Scientist: What is the target?

Colleague: It is UPF0147 protein ENI52_05330 from Thermoplasmata, possibly just one domain. The site combines two loops with neighbouring helices.

Scientist: The target sequence is MKDEDLKKVFKMLDELSNDISVPRNIRRKAEEAKNILTGKEEPIDVRIASIISMFEELLSDPNIPTHGRTAIYYIISSLDSLTTS

The starting binder, a nanobody numbered sequentially along its chain, is QVQLQESGGGLVQAGGSLRLSCAASGYTGIFDSMGWYRQAPGKEREFVAAIDYDGRTLYADSVKGRFTISRDNAKNTVYLQMNSLKPEDTAVYYCAAIGDGEDNEMYWGQGTQVTVSS

The two are predicted to dock like this:
């Protein structure tokens, strides 16, 4: 179950990292998040928390277009549901 | 100071065509990408199309096959050819550009009205 949800999040991150309609910083952070998810240096819950924190910081930028902001919310929500309990 | 100026908007009958242009001034370099957004009254601004410096394009599903984006890097200008226009395409169309720097810079035009009558 969690493996399938992680693959969904990875796909969302991959799509965001290739979305030329969003600023470059957002695309780079999505690529970094993909690398964190597939990394093995930390436990998965620590890696997920790191990605959530990174993306929450991006949401403070008023210049993000609406569809990019929506994609970030979906990614955070999906990751947050994986760390429940 | 970076400025984006749209032109080519207007009133057109359903099934008709319009070509939007957006010229940039005050920017040194080539934008990473340029594109178009639109906003109908009472709605949020939505993505329409984008094109990067390599010519890769991205379209919203609602305009695929009807709209074509292109750019002239030498003129820092982006174009939107809109064919088979529908009343639901009625909106203010905004030009947008993403800078080629490391900062998260996105520039916006003032908008041009497109009205499609049925």
């Amino acid at each position: 179950m969690k493996d399938e949800d992680l693959k969904k999040v990875f796909k969302m991150l991959d799509e965001l990292s290739n979305d030329i309609s969003v600023p470059r910083n957002i695309r780079r952070k999505a690529e970094e998040a993909k690398n964190i998810l597939t990394g093995k240096e930390e436990p998965i819950d620590v890696r997920i928390a790191s990605i959530i924190s990174m993306f929450e910081e991006l949401l403070s930028d008023p210049n993000i277009p609406t569809h990019g902001r929506t994609a970030i919310y979906y990614i955070i929500s999906s990751l947050d549901s994986l760390t429940t309990s | 100071q970076v400025q984006l100026q749209e032109s080519g908007g207007g009133l057109v009958q359903a099934g008709g065509s319009l070509r939007l242009s957006c010229a940039a001034s005050g920017y040194t370099g080539i934008f990473d990408s340029m594109g178009w957004y639109r906003q109908a009254p009472g709605k949020e601004r939505e993505f329409v199309a984008a094109i990067d410096y390599d010519g890769r394009t991205l379209y919203a599903d609602s305009v695929k096959g009807r709209f074509t984006i292109s750019r002239d890097n030498a003129k820092n200008t982006v174009y939107l050819q809109m064919n088979s226009l529908k009343p639901e395409d009625t909106a203010v169309y905004y030009c947008a550009a993403i800078g080629d720097g490391e900062d998260n810079e996105m520039y916006w035009g003032q908008g041009t009205q497109v009205t499609v009558s049925s």

How do they meet?

Colleague: All structures and outcomes here are computed predictions, not measurements. Binder side chains gather around the target's Ile20 to Pro23 loop. Nearby, the target offers positive charges at Arg24, Arg27 and Arg28, and a second loop from Asp61 to Pro65.

Scientist: Each variant is compared with the incumbent, the best design so far. Would Asp52Phe with Asp100Ala strengthen the grip?

Colleague: No, the predicted grip weakens. Asp52 in CDR2 rests against target Ile20, while Asp100 in CDR3 hydrogen-bonds through its backbone to target Arg24. The variant has no reliable pose. Losing acids near the arginines may hurt, but neither mutation is isolated.

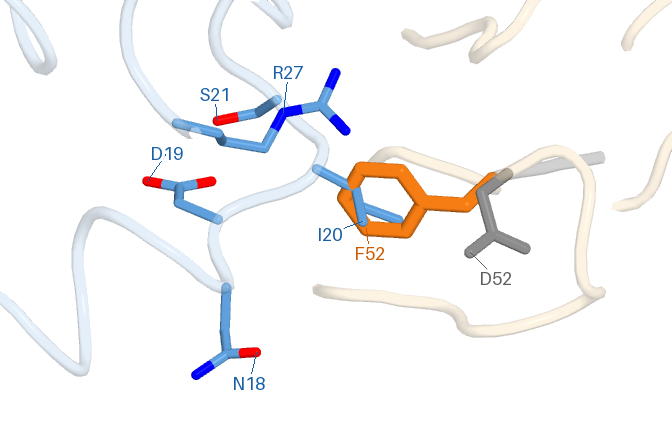
Asp52Phe is overlaid on the earlier pose near target Ile20 and Arg27, with the old side chain gray, the new orange and target residues blue. Here and below, any dashes link polar atoms that lie close in one sampled model; the description keeps to bonds found in a majority of the models.

Scientist: Is Ser33Asp better, worse or the same?

Colleague: Far worse, by prediction. Ser33 in CDR1 hydrogen-bonds to the backbone of target Ile20, and with aspartate no convincing complex forms. A hydroxyl can donate a hydrogen bond and a carboxylate cannot, which may explain it.

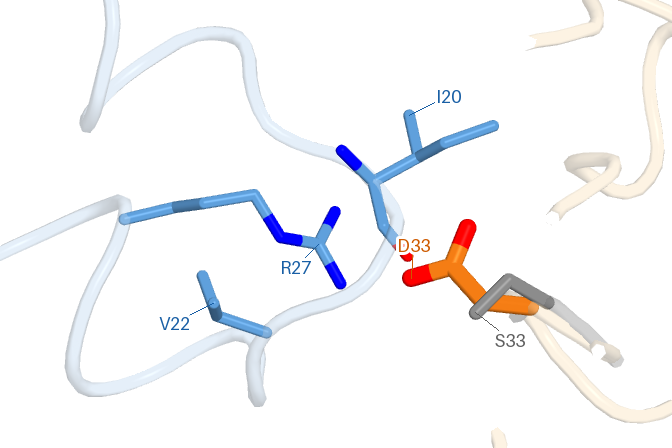
Ser33Asp is overlaid on the earlier pose near target Ile20, Val22 and Arg27.

Scientist: Gain, loss or no change from Gly99Tyr with Asn104Ser, both in CDR3?

Colleague: A predicted loss. Gly99 only grazes target Arg24, but Asn104 lies against target Pro23 and Asn25 and hydrogen-bonds to Asp61. The new pose is uncertain. Serine may be too short, or tyrosine too bulky.

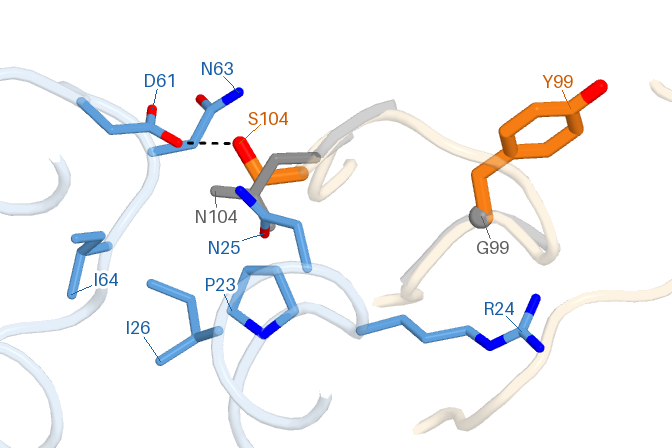
Asn104Ser and Gly99Tyr are shown with target Pro23, Arg24, Asn25 and Asp61.

Scientist: True or false: Asp52Val with Asn104Phe strengthens binding.

Colleague: False; modelled binding is much weaker, with no dependable pose. Valine replaces the acid beside target Ile20, and phenylalanine cannot make Asn104's hydrogen bond to target Asp61. Either could be responsible.

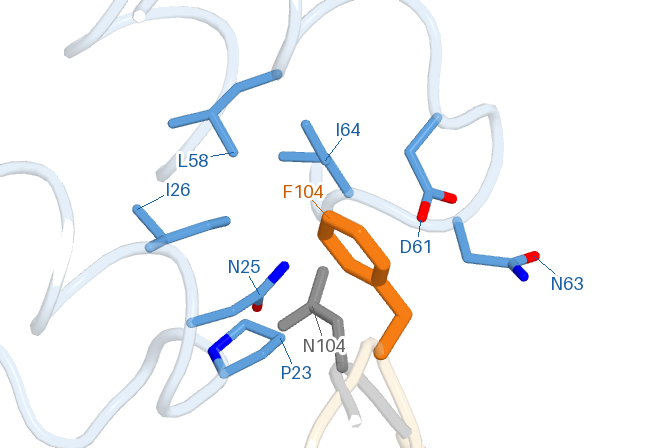
Asn104Phe is shown with target Pro23, Asn25 and Asp61.

Scientist: Is Asp52Glu harmful or helpful?

Colleague: Harmful, the prediction suggests, and the binder's placement becomes unclear. Glutamate keeps the charge and adds a carbon, so space beside target Ile20 may be limited.

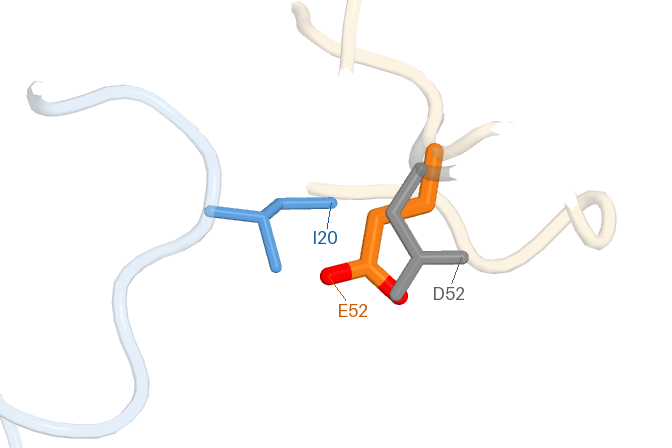
Asp52Glu is shown beside target Ile20.

Scientist: Would Ala50Gln with Gly101Thr tighten the hold?

Colleague: No, it is predicted to loosen greatly. Ala50 in CDR2 nestles against target Ile20 and Ser21, while Gly101 in CDR3 brushes target Arg24. No trustworthy pose emerges. Glutamine might crowd the target loop, or threonine might restrict CDR3.

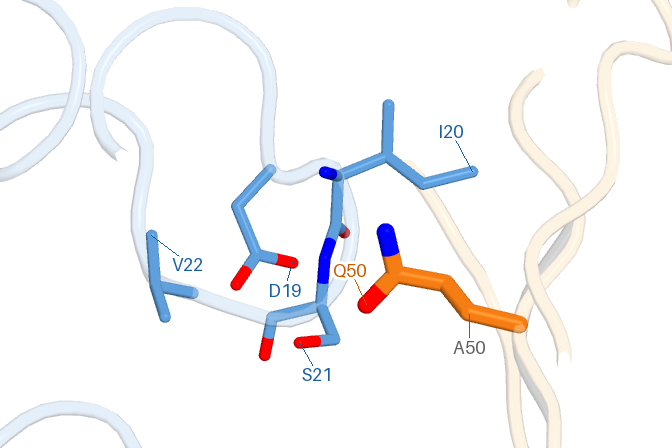
Ala50Gln is overlaid on the earlier pose near target Ile20 and Ser21.

Scientist: Is Gly99Phe with Asn104Phe better than the incumbent, worse or the same?

Colleague: Worse in the model, and without a settled pose. Rings replace both the glycine near target Arg24 and the amide bonded to target Asp61. Added hydrophobic bulk seems a poor match for these polar neighbours.

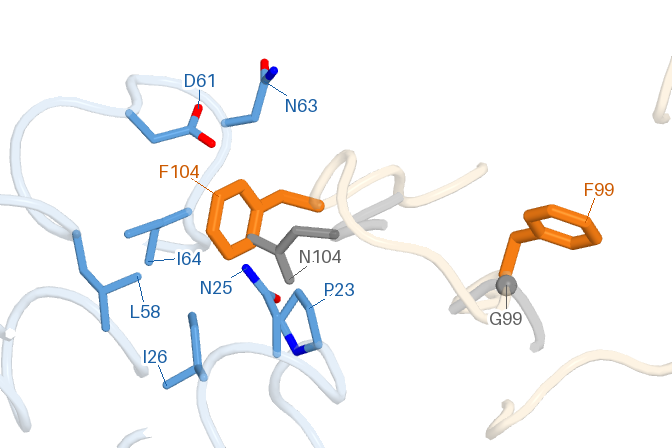
Asn104Phe and Gly99Phe are shown with target Pro23, Asn25 and Asp61.

Scientist: Gain, loss or no change from Ser33Ile with Leu58Ile?

Colleague: A large predicted loss, leaving the pose unresolved. Binder Leu58 in CDR2 leans on target Ile20, and Ser33 bonds to that residue's backbone. Losing the hydroxyl could again matter, though the reshaped side chain at 58 may contribute.

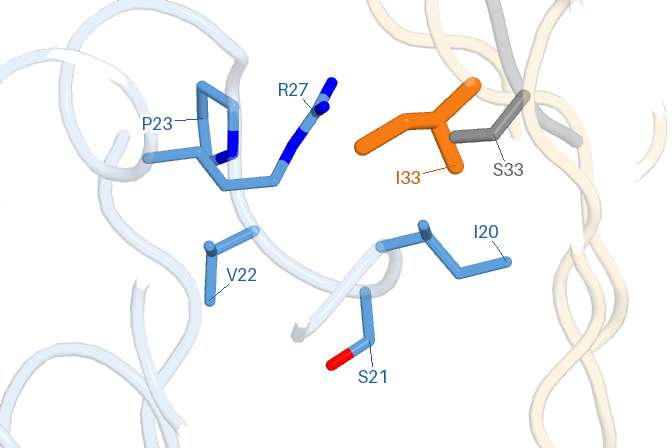
Ser33Ile is shown with target Ile20, Ser21 and Val22.

Scientist: True or false: Leu58Phe improves binding.

Colleague: False; computed binding weakens. The leucine's contact with target Ile20 gives way to an uncertain pose. A rigid ring may fit poorly there, with the target's charged Asp19 next door.

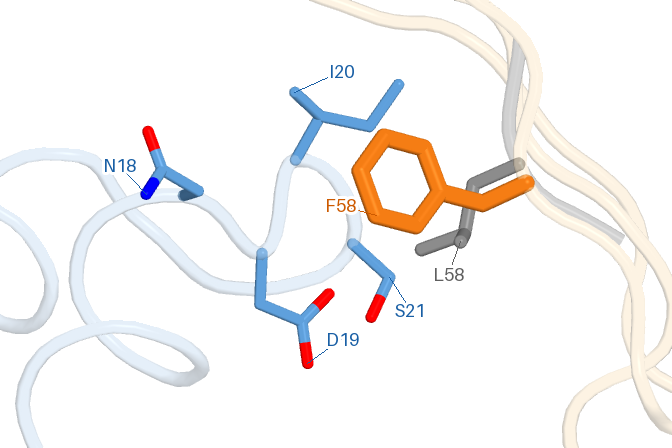
Leu58Phe is shown with target Asp19, Ile20 and Ser21.

Scientist: Is Glu102Asp with Asp103Ser, in CDR3, harmful or helpful?

Colleague: Helpful, by prediction, so this becomes the incumbent. Glu102 hardly reaches target Arg28, whereas Asp102 forms a salt bridge with it. Asp103 has no consistent partner, and Ser103 just skims target Pro23. Binder Tyr37 gains a hydrogen bond to target His67, and binder Asn104 and Glu105 pick up target Ile64 and Asn63 respectively, while binder Ala50 loses target Ser21. The shorter acid may be better aligned, but the credit belongs to the pair.

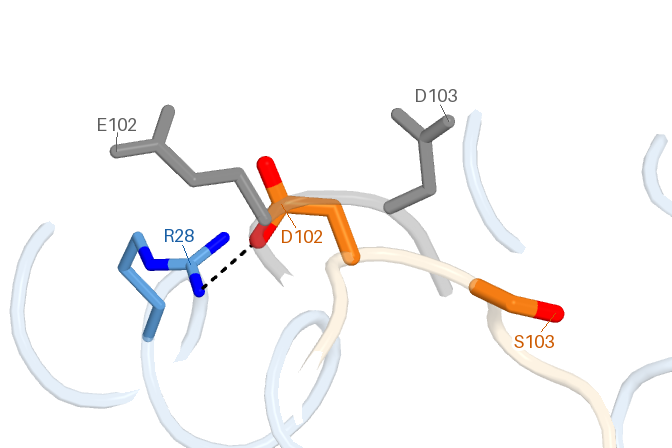
Glu102Asp and Asp103Ser are shown with target Arg28.

Scientist: With those carried forward, would Leu58Lys strengthen the grip?

Colleague: Yes, the predicted grip strengthens, and the lysine stays. Like leucine, it lies against target Ile20, but it adds a salt bridge to target Asp19 and a hydrogen bond to Ser21. Binder Asn104 also settles against target Asn25. Lysine's flexible carbon chain and charged tip plausibly suit this mixed surface, offering what isoleucine and phenylalanine cannot.

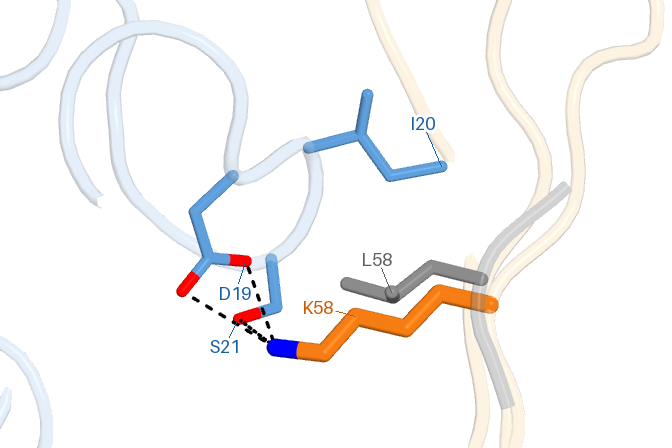
Leu58Lys is shown with target Asp19, Ile20 and Ser21.

Scientist: Is Glu105Lys better, worse or the same?

Colleague: Worse, as modelled. Glu105 in CDR3 rests on target Asn63, while the lysine finds no lasting partner. That lost contact may account for it in this background.

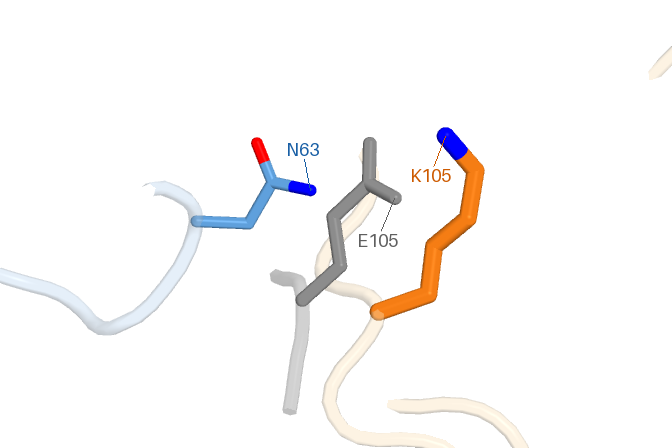
Glu105Lys is shown near target Asn63.

Scientist: Gain, loss or no change from Ile98Gln?

Colleague: A large computed loss. Ile98 in CDR3 covers target Ser21, Val22 and Pro23, and with glutamine no credible pose remains. A polar amide probably suits that largely nonpolar patch poorly.

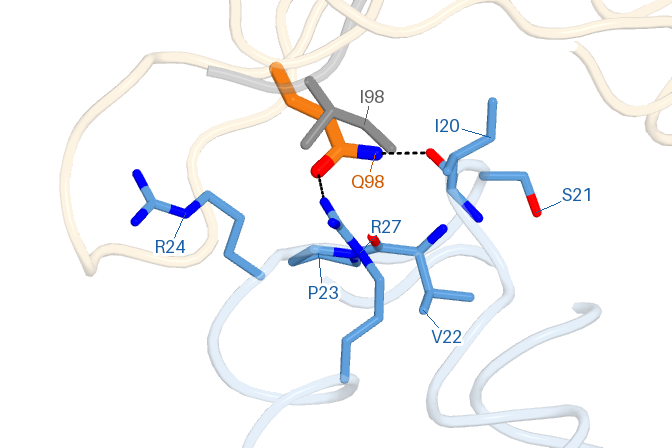
Ile98Gln is shown with target Ser21, Val22 and Pro23.

Scientist: True or false: Asp52Ser with Glu105Lys strengthens binding.

Colleague: True, predicted binding improves, and both join the incumbent. Ser52 keeps the contact with target Ile20, and this time Lys105 keeps the one with target Asn63. Since Glu105Lys alone is unfavourable, serine appears to make the difference, at least alongside that lysine. Being small and polar, it may fit where phenylalanine, valine and glutamate do not. The contacts don't explain the gain, though: binder Lys58 loses its hydrogen bond to target Ser21, and binder Arg56 comes close to the like-charged target Arg27.

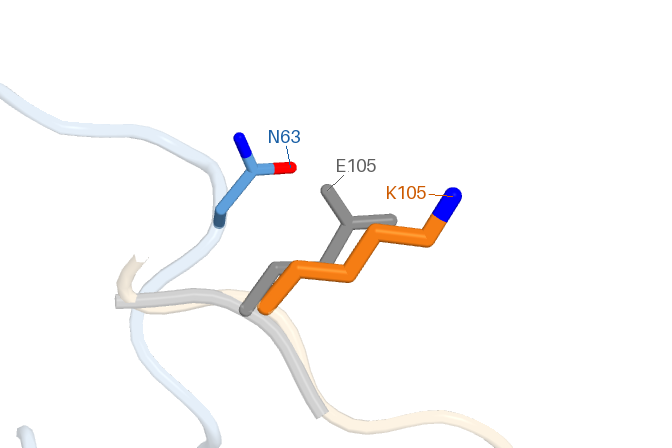
Glu105Lys is shown with target Asn63.

Scientist: Is Asp32Glu with Asn104Pro harmful or helpful?

Colleague: Very harmful, according to the prediction. In CDR1, Glu32 preserves Asp32's contact with target Arg24 and salt bridge to Arg27. Pro104, however, sits on target Pro23 and Arg24, giving up the asparagine's hydrogen bonds to target Asn25 and Asp61 and its contacts with Asn63 and Ile64. Binder Tyr37 loses its hydrogen bond to target His67, and binder Lys105 leaves target Asn63. New contacts, including binder Phe47 with target His67, evidently don't compensate. Proline is the likelier cause, though it isn't isolated.

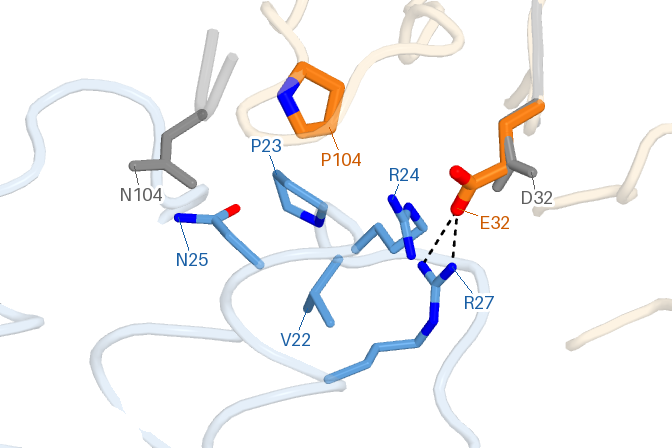
Asn104Pro and Asp32Glu are shown with target Pro23, Arg24, Asn25 and Arg27, the old binder overlaid on the new pose.

Scientist: Would Gly101Gln with Asn104Thr strengthen the hold?

Colleague: No, the expected hold weakens. Gly101 grazes target Arg24 and Arg28, and glutamine only Arg24. Thr104 touches target Asn25 but lacks the asparagine's hydrogen bonds and its reach to the Asp61 loop. Binder Tyr37 again loses its hydrogen bond to target His67, and binder Lys58 trades target Ile20 for a bond to Ser21. Losing the amide at 104 is a plausible cause, though the glutamine may share the blame.

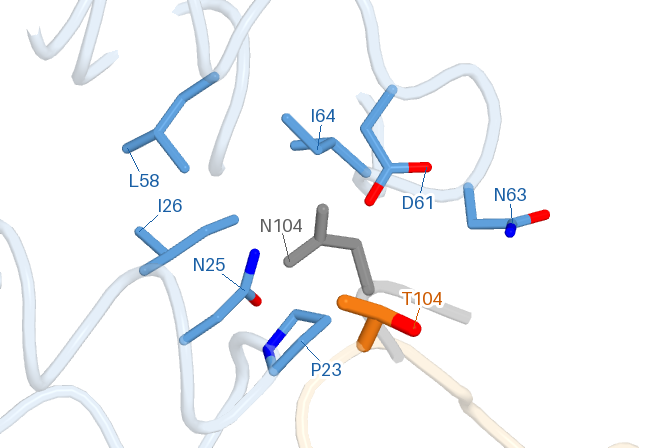
Asn104Thr is shown with target Asn25, Asp61, Asn63 and Ile64.

Scientist: Which design is best overall?

Colleague: The one carrying Asp52Ser, Leu58Lys, Glu102Asp, Asp103Ser and Glu105Lys. It is predicted to bind far better than the start, with moderate confidence in the interface.

Its sequence is QVQLQESGGGLVQAGGSLRLSCAASGYTGIFDSMGWYRQAPGKEREFVAAISYDGRTKYADSVKGRFTISRDNAKNTVYLQMNSLKPEDTAVYYCAAIGDGDSNKMYWGQGTQVTVSS

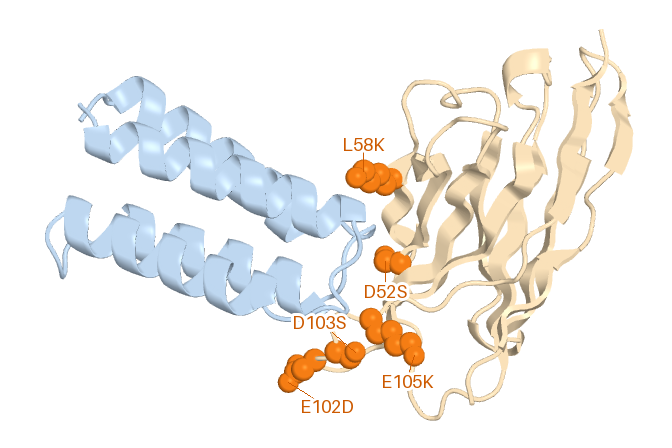
The final complex is shown with the target pale blue, the binder pale orange and side chains that differ from the start as orange spheres.

Scientist: What does this target want from a binder?

Colleague: The predictions favor close cover of the target's Ile20 to Pro23 loop: hydrophobic Ile98, a hydroxyl at 33, and small residues at 50 and 52. The binder's framework Tyr37 and Phe47 meet target Ser21, while its Met106 covers target Pro23, Pro65 and His67, though these are never varied.

Around that core they favor matched charges, with binder Asp32 facing target Arg27, binder Asp102 facing target Arg28, and binder Lys58 facing target Asp19. Binder Asn104 links target Asn25 and Asp61, and every variant replacing it fares worse, although always with a second mutation.

They disfavor glutamine at binder position 98, loss of the hydroxyl at 33, a longer acid at 52 and a ring at 58, and less certainly added bulk at 50, 99 or 101. Lysine at 105 is favored only in company with Ser52.